# Editing a minibinder against a SnoaL-like protein

The target was a SnoaL-like domain-containing protein from Sphingomonadaceae: MQDRQEIADILHQYCRGMDLLDLDLLAGAFTEDGFLDIGPDPRLQTRGAGNIYEAMKRMKRFSRSSHHLSNIQIAFESADRARCTSYIMAWHETPDGHTGTMMGQYHDKLVRTPAGWRIAERQLRMSGNDAGFQTNVHKAERNQL

The starting design was an 87-residue minibinder: GVDYDEQIQDLEDLAEEVRERAEENGGELTDDDVDEFLEKIKEILKEAGVSPIMVYFAVVMAAEVDADVLAEAIEQAIEKLRALEAQ

Structure prediction before any mutation:
């Protein structure tokens, strides 16, 4: 119970960091050597909390965002390691007031550190969006019946 | 229907300008270059009545924005305009 709440809190911290553009809050959700993979281009794969801090400055090009996390599924591998899948729906606004929403999943590896649970690895997989965007994404796959 | 030939030509010209700027800079674009090109794309799409939101996602989803990223974003905008012409 306590571990599930702590994991959820750290996943939400990432979202708050994104929406506030609070890069310390965002990078602080990761282990020191954490890995963030937001797309198949190697340039979208960032290792190290400090490097994540620098890379996520690119979100400044949106004027606003709102990240909403749900469907959190946690599988504990040990007392100190977990895997998590969560769903993300993220509304974005440009400086001129145009909007678009991305829907996807985070596939995470989490570890317990002396400071608490932290994200060791996060992969974004995109389910879809209403913005017409289709490049540089890992696609969330559906079973084919 | 609506004719977007002028905006498509403007976007094609802009894609060439992007490549020329990158050649001048040794294959890279500065943040100021990217912001300048985004503004130009936005103005062309505004004249067409089309949202620039797809271009913003394309730029944000690139860890480093170079001429290829911008050219691809412009090509997607052109394809959007062509699809609207076909309606």
């Amino acid at each position: 119970m306590q571990d599930r709440q702590e994991i959820a809190d750290i996943l939400h911290q990432y979202c708050r960091g994104m929406d506030l553009l609070d890069l310390d809050l965002l990078a602080g959700a990761f282990t020191e050597d954490g890995f963030l993979d937001i797309g198949p281009d190697p340039r979208l794969q960032t290792r190290g909390a400090g490097n994540i801090y620098e890379a996520m400055k690119r979100m400044k090009r949106f004027s606003r965002s709102s990240h909403h996390l749900s469907n959190i599924q946690i599988a504990f591998e040990s007392a100190d390691r977990a895997r998590c899948t969560s769903y993300i729906m993220a509304w974005h606004e440009t400086p001129d007031g145009h909007t678009g929403t991305m829907m996807g999943q985070y596939h995470d590896k989490l570890v317990r550190t002396p400071a608490g649970w932290r994200i060791a690895e996060r992969q974004l997989r995109m389910s879809g969006n209403d913005a017409g965007f289709q490049t540089n994404v890992h696609k969330a796959e559906r079973n084919q019946l | 229907g609506v004719d977007y030939d002028e905006q498509i030509q403007d976007l094609e010209d802009l894609a060439e300008e992007v490549r020329e700027r990158a050649e001048e800079n040794g294959g890279e674009l500065t943040d100021d270059d990217v912001d300048e090109f985004l503004e130009k794309i936005k103005e062309i799409l505004k004249e067409a009545g089309v949202s620039p939101i797809m271009v913003y996602f394309a730029v944000v989803m690139a860890a480093e924005v170079d001429a290829d990223v911008l050219a691809e974003a412009i090509e997607q905008a052109i394809e959007k305009l062509r699809a609207l012409e076909a309606q």

In the starting model, binder helix 3 lay across a largely nonpolar patch that included target M59, F62, M102 and F133. Binder helix 2 faced target K60, R61 and D96, while the loop after helix 3 reached target R43. Every verdict on binding came from a prediction about the interface, and the structures too were computed rather than measured.

Each mutant was made from, and compared with, the best design up to that point, called the parent sequence. Edits always refer to the binder.

## D35Y

D35Y was expected to be a weaker binder than the parent sequence. The helix 2 aspartate had formed a salt bridge with target R61, whereas tyrosine found no lasting partner. Binder D31 also lost its bridges to target K60 and R61, suggesting that this basic edge suited an acidic helix face.

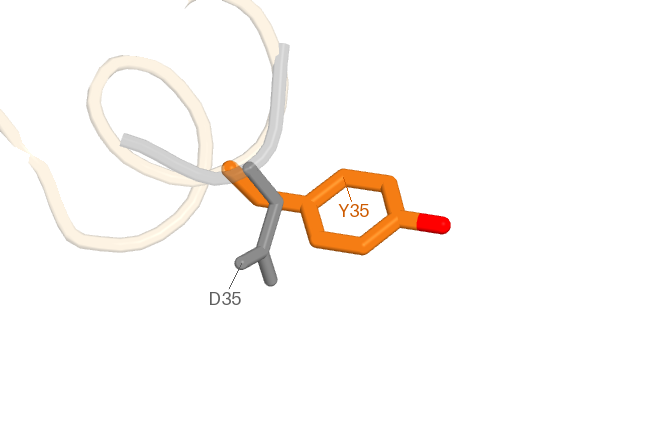
D35Y, with the old binder overlaid on the new pose and no target residue near enough to draw; close-ups show old side chains in gray, new ones in orange and target residues in blue. Only one of the repeated predictions is pictured each time, with dashes for its possible hydrogen bonds; the text goes by what most predictions agree on, which may be fewer bonds.

## F57E

A weaker binder was predicted for F57E. The phenylalanine in helix 3 had nestled among target F62, H92, G100, M102, A131 and F133, but glutamate only grazed the site. Burying a carboxylate costs it its water, and these mostly nonpolar surroundings probably offered little in return.

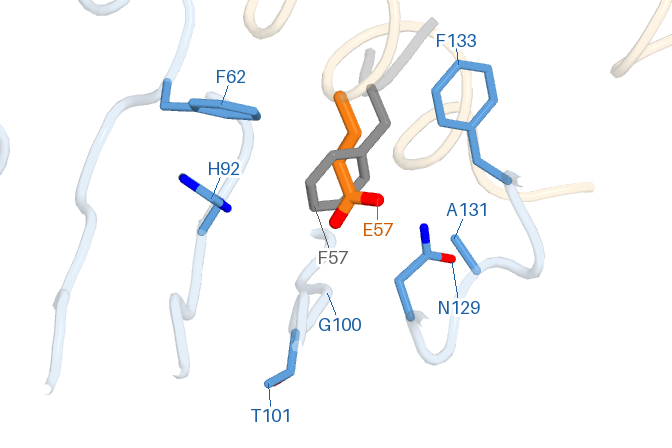
F57E with target F62, H92, G100, T101, N129, A131 and F133.

## A58S+M61L

A58S+M61L was expected to be a stronger binder and became the parent sequence. In helix 3, alanine had rested against target F133, while serine hydrogen-bonded to target T135. Leucine kept methionine's packing against target I38 and F133. Helix 4 also engaged, with binder E72 bridging to target R43 and binder Q76 bonding to the backbone of target Q134. The new hydroxyl or the less flexible leucine may have helped, but neither was tested alone.

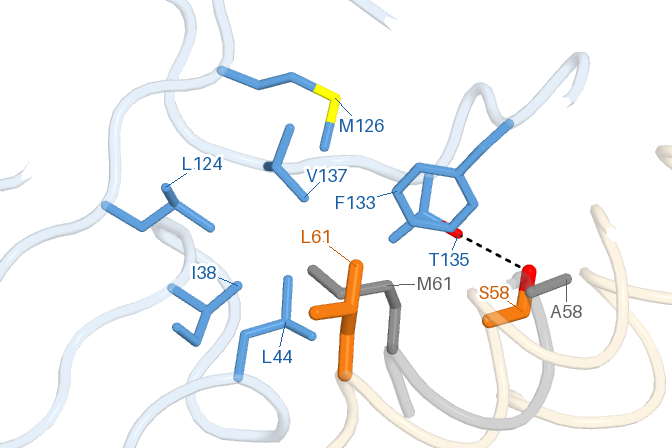
A58S+M61L with target I38, L44, F133, T135 and V137.

## K80R

K80R left predicted binding essentially unchanged and was not kept. Neither lysine nor arginine at this helix 4 position touched the target consistently, so exchanging one positive side chain for another probably mattered little.

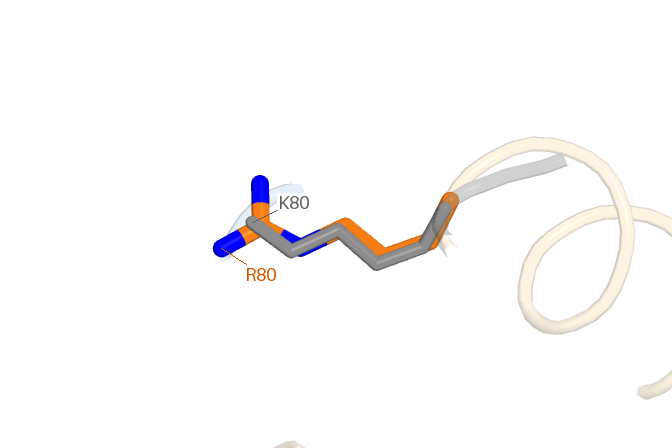
K80R, with no target residue near enough to draw.

## I53E+F57Y

I53E+F57Y was expected to be a much weaker binder. In helix 3, isoleucine had packed against target F62, T99 and A131, and phenylalanine against the neighboring patch that included target H92 and F133. The mutant could not be placed reliably, so its contacts were unknown. Adding a charge and a hydroxyl to this greasy face was a plausible cause, although the blame could not be divided.

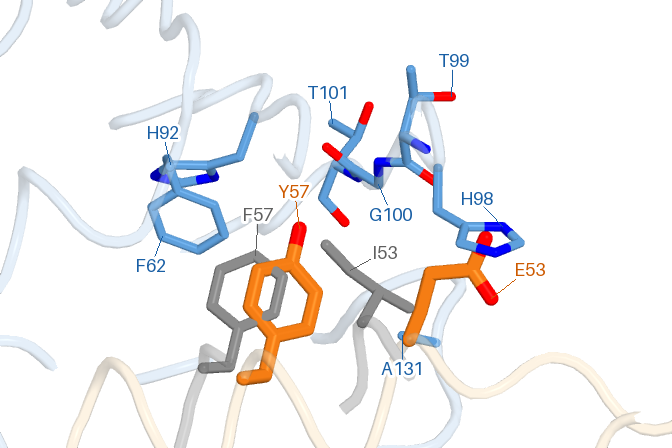
I53E+F57Y with target F62, H92, H98, T99, G100 and A131.

## K42D

The prediction for K42D was a stronger binder, and it became the parent sequence. The helix 2 lysine had packed against target D96 and formed a salt bridge with it. Aspartate instead put two negative charges close together, which is normally unfavorable. These contacts did not explain the gain.

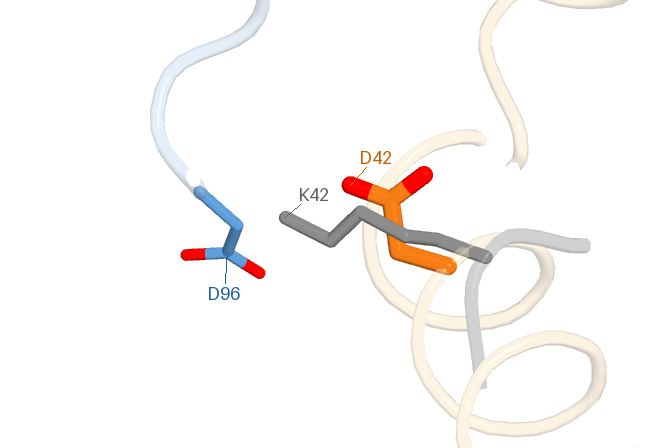
K42D with target D96.

## V60W

With V60W, a far weaker binder was expected. Valine in helix 3 had fitted against target M59 and F62. Tryptophan retained both and added packing and a backbone hydrogen bond with target R58, while binder E72 lost its bridge to target R43. The bulky indole may have been too large to let the helix settle properly, despite its extra contacts.

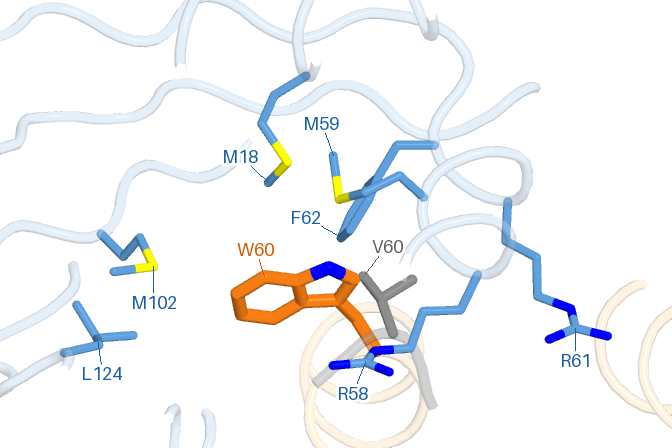
V60W with target R58, M59, R61, F62 and M102.

## P52K+I53Q

P52K+I53Q was also expected to be a much weaker binder. At the start of helix 3, proline had leaned on target H98 and isoleucine on target T99, G100 and A131. No trustworthy pose emerged for the mutant. Long polar side chains probably replaced this compact packing poorly, and both failed changes at position 53 had now come paired with another edit.

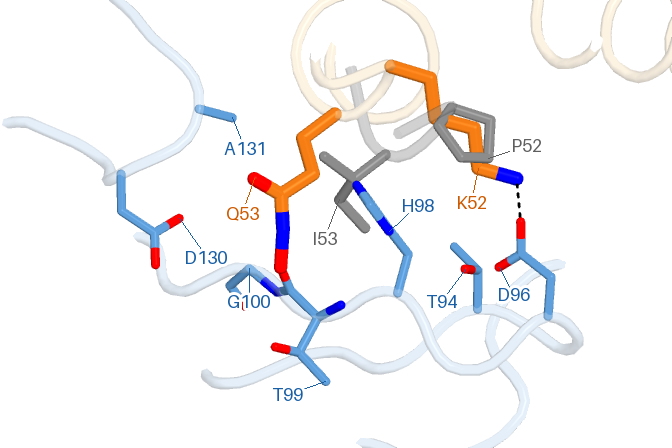
P52K+I53Q with target T94, H98, T99, G100 and A131.

## D66E

For D66E, the prediction was a binder of similar strength, and the parent sequence stayed. Both acids, in the loop after helix 3, only brushed target R43. The longer side chain kept the charge without gaining a firm contact.

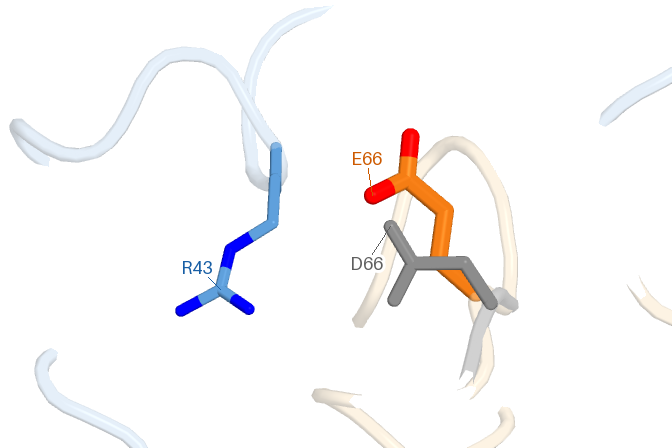
D66E with target R43.

## E64Q

E64Q was expected to bind about as well as the parent sequence and was set aside. Glutamate and glutamine in the same loop both skimmed target R43 and R58. Although arginines lay nearby, the negative charge apparently contributed little.

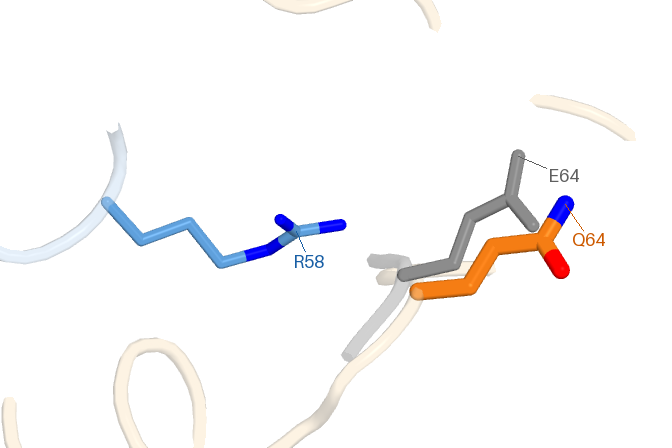
E64Q with target R58.

## S58Y+V60M

Expected binding held level with S58Y+V60M, which was not carried forward. Serine had only lightly touched target F133 and T135 in the parent model, while tyrosine packed against target Q134 and T135. Methionine preserved valine's contacts with target M59 and F62. Unless the two helix 3 edits offset each other, position 58 had room for a ring, and position 60 accepted a flexible chain more readily than tryptophan.

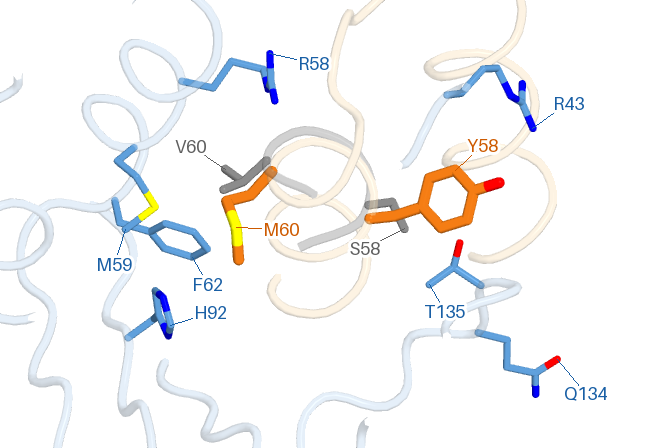
S58Y+V60M with target M59, F62, Q134 and T135.

## E72K

E72K was expected to be neither a stronger nor a weaker binder, so the parent sequence remained. The reversal in helix 4 replaced a salt bridge to target R43 with a close pair of positive charges. Binder D68 took up a bridge with that arginine, which may have compensated.

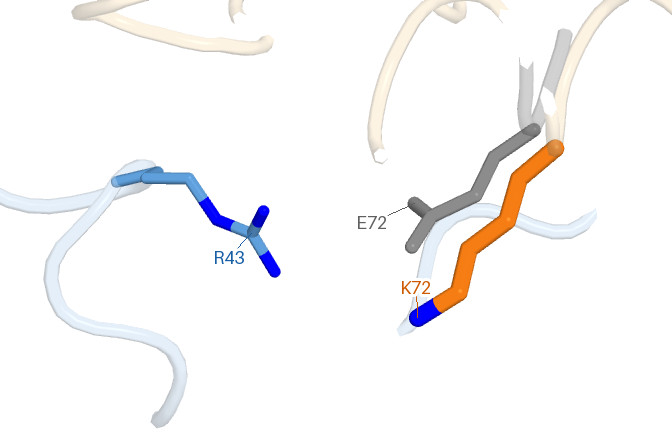
E72K with target R43.

## L38K

A much weaker binder was predicted for L38K. The helix 2 leucine had packed against target R61, and with lysine the complex had no dependable pose. Arginine offers a nonpolar stem beneath its charged tip, so lysine may have both spoiled that packing and repelled the tip.

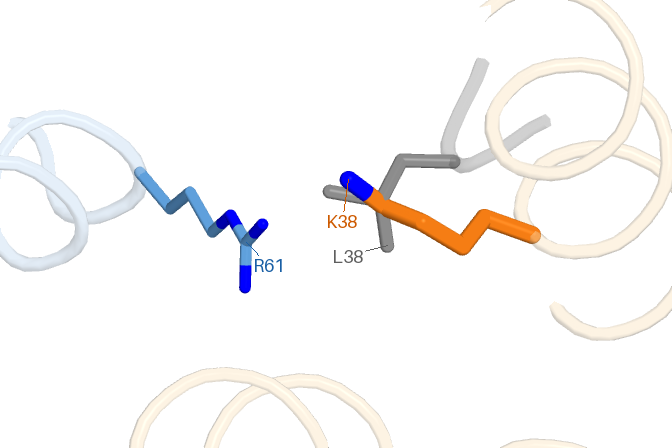
L38K with target R61.

## L38A+E72Q

L38A+E72Q was expected to be a weaker binder. Alanine scarcely reached target R61, and binder D31 and V34 lost their contacts with it too. Glutamine gave up the bridge from position 72 to target R43, and binder D68 again stepped in. Since E72K had been tolerated, shrinking the leucine was the likelier cause, though it was not isolated.

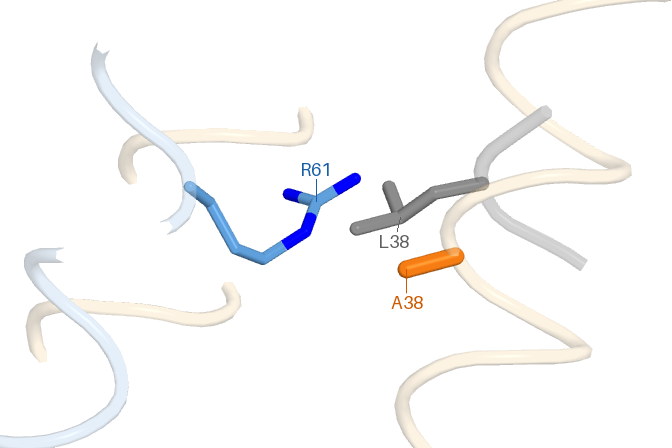
L38A with target R61.

## E64D

Little change in binding was predicted for E64D, and it was not adopted. The loop glutamate had grazed target R43 and R58, and the shorter aspartate grazed only R43. Binder E72 lost its salt bridge as well, another sign that this pairing was dispensable.

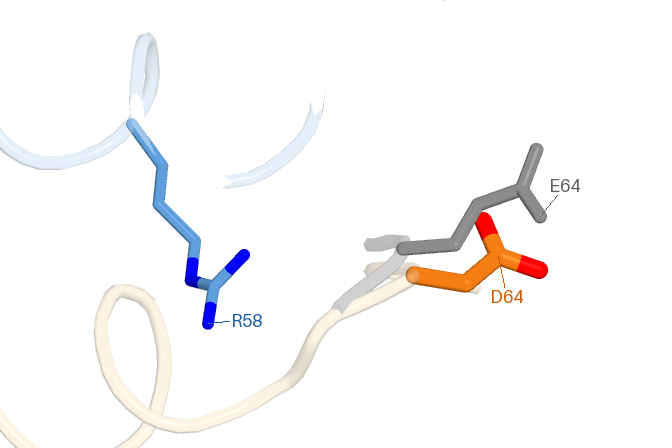
E64D with target R58.

## F57L

F57L gave what was expected to be a weaker binder. Leucine still packed against target F62, H92 and F133 and reached target M102, but lacked phenylalanine's contacts with target G100 and A131. Being nonpolar was apparently not enough at this helix 3 position, where a broad, flat ring probably filled the space better.

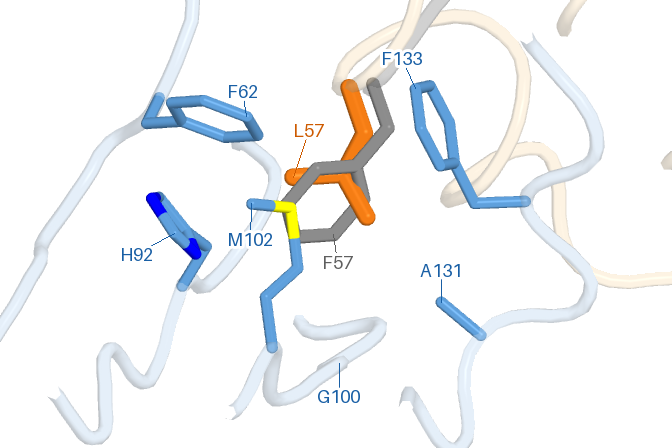
F57L with target F62, H92, G100, M102, A131 and F133.

## E39D

E39D was expected to be a stronger binder and became the parent sequence. The helix 2 glutamate had lacked a regular partner, but aspartate formed a salt bridge with target R61. Binder D42 joined it, while binder D31 and V34 let go, and binder I53 gained packing against target F62 and T94. The shorter acid may have favored a better arrangement around the arginine.

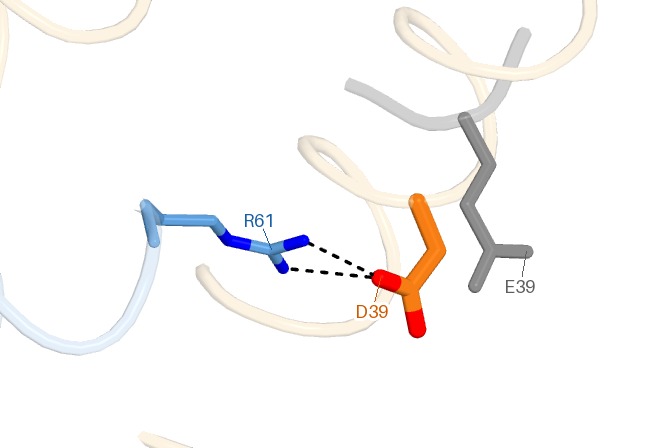
E39D with target R61.

## L38F+V69A

The prediction for L38F+V69A was a weaker binder. Phenylalanine still packed against target R61, but binder D42 lost its bridge there. In helix 4, alanine gave up valine's faint contact with target R43. The larger ring may have disturbed the acids around the arginine, although an effect of V69A could not be excluded.

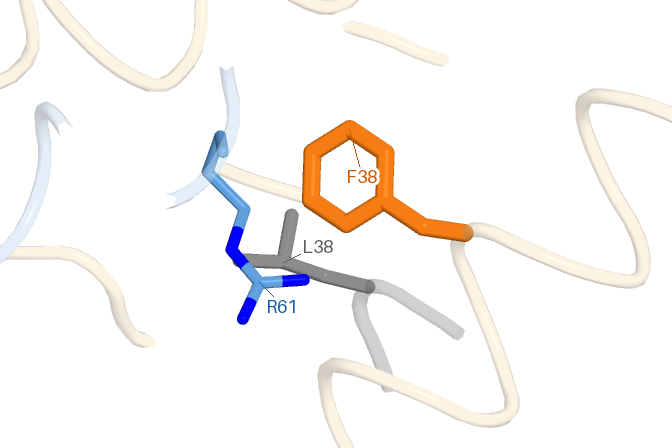
L38F with target R61.

## E72G+E79Y

E72G+E79Y was expected to be a weaker binder. In helix 4, E72 had bridged to target R43 and E79 had hydrogen-bonded to target Q134, and neither replacement held a contact. Binder D39 and D42 also lost their bridges to target R61. Given the tolerance of E72K, the lost hydrogen bond or glycine's tendency to loosen helices seemed likelier causes than the lost charge at position 72.

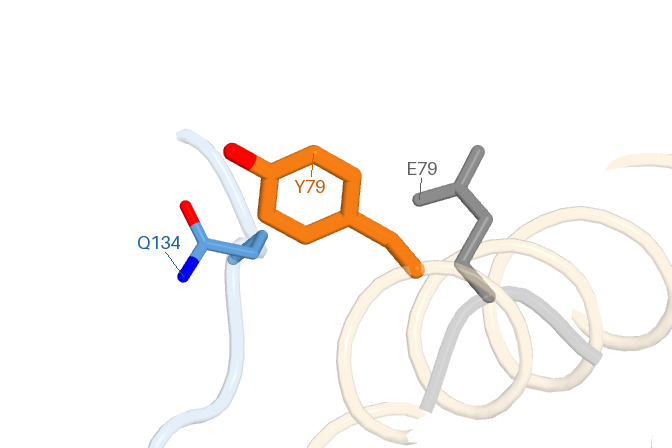
E79Y with target Q134.

## What the predictions favored

The best design carried E39D+K42D+A58S+M61L. It had a confidently modelled interface and was expected to be a much stronger binder than the starting design.

Its sequence was: GVDYDEQIQDLEDLAEEVRERAEENGGELTDDDVDEFLDKIDEILKEAGVSPIMVYFSVVLAAEVDADVLAEAIEQAIEKLRALEAQ

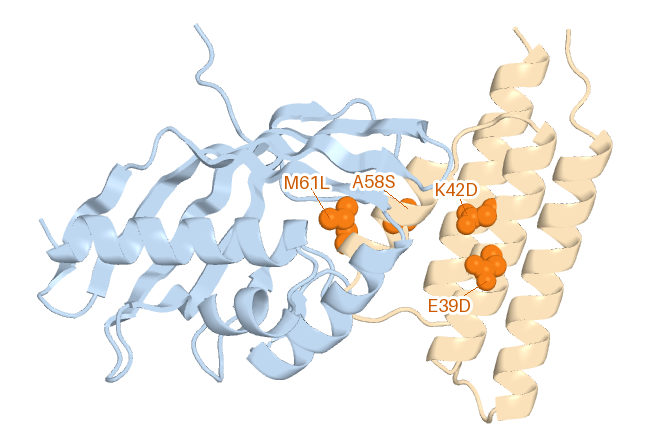
The final complex, with the target in pale blue, the binder in pale orange and side chains that differ from the start as orange spheres.

The predictions favored a nonpolar face on binder helix 3. Phenylalanine at position 57 suited the patch around target F62, H92 and F133, flanked by P52 and I53 on one side and a modest side chain at 60 against target M59 and F62. Serine at 58 and leucine at 61, near target F133 and T135, were favored as a pair.

On helix 2, the models preferred leucine at 38 against target R61, with aspartates at 35, 39 and 42 pairing with its charge. Binder Q76 and E79 supplied hydrogen bonds to target Q134, though neither was tested alone. Positions 64, 66, 72 and 80 tolerated the single edits tried.

The predictions argued against a charged or smaller residue at 57, tryptophan at 60, lysine at 38 and tyrosine at 35. On the evidence of paired edits, they also disfavored polar side chains at 53.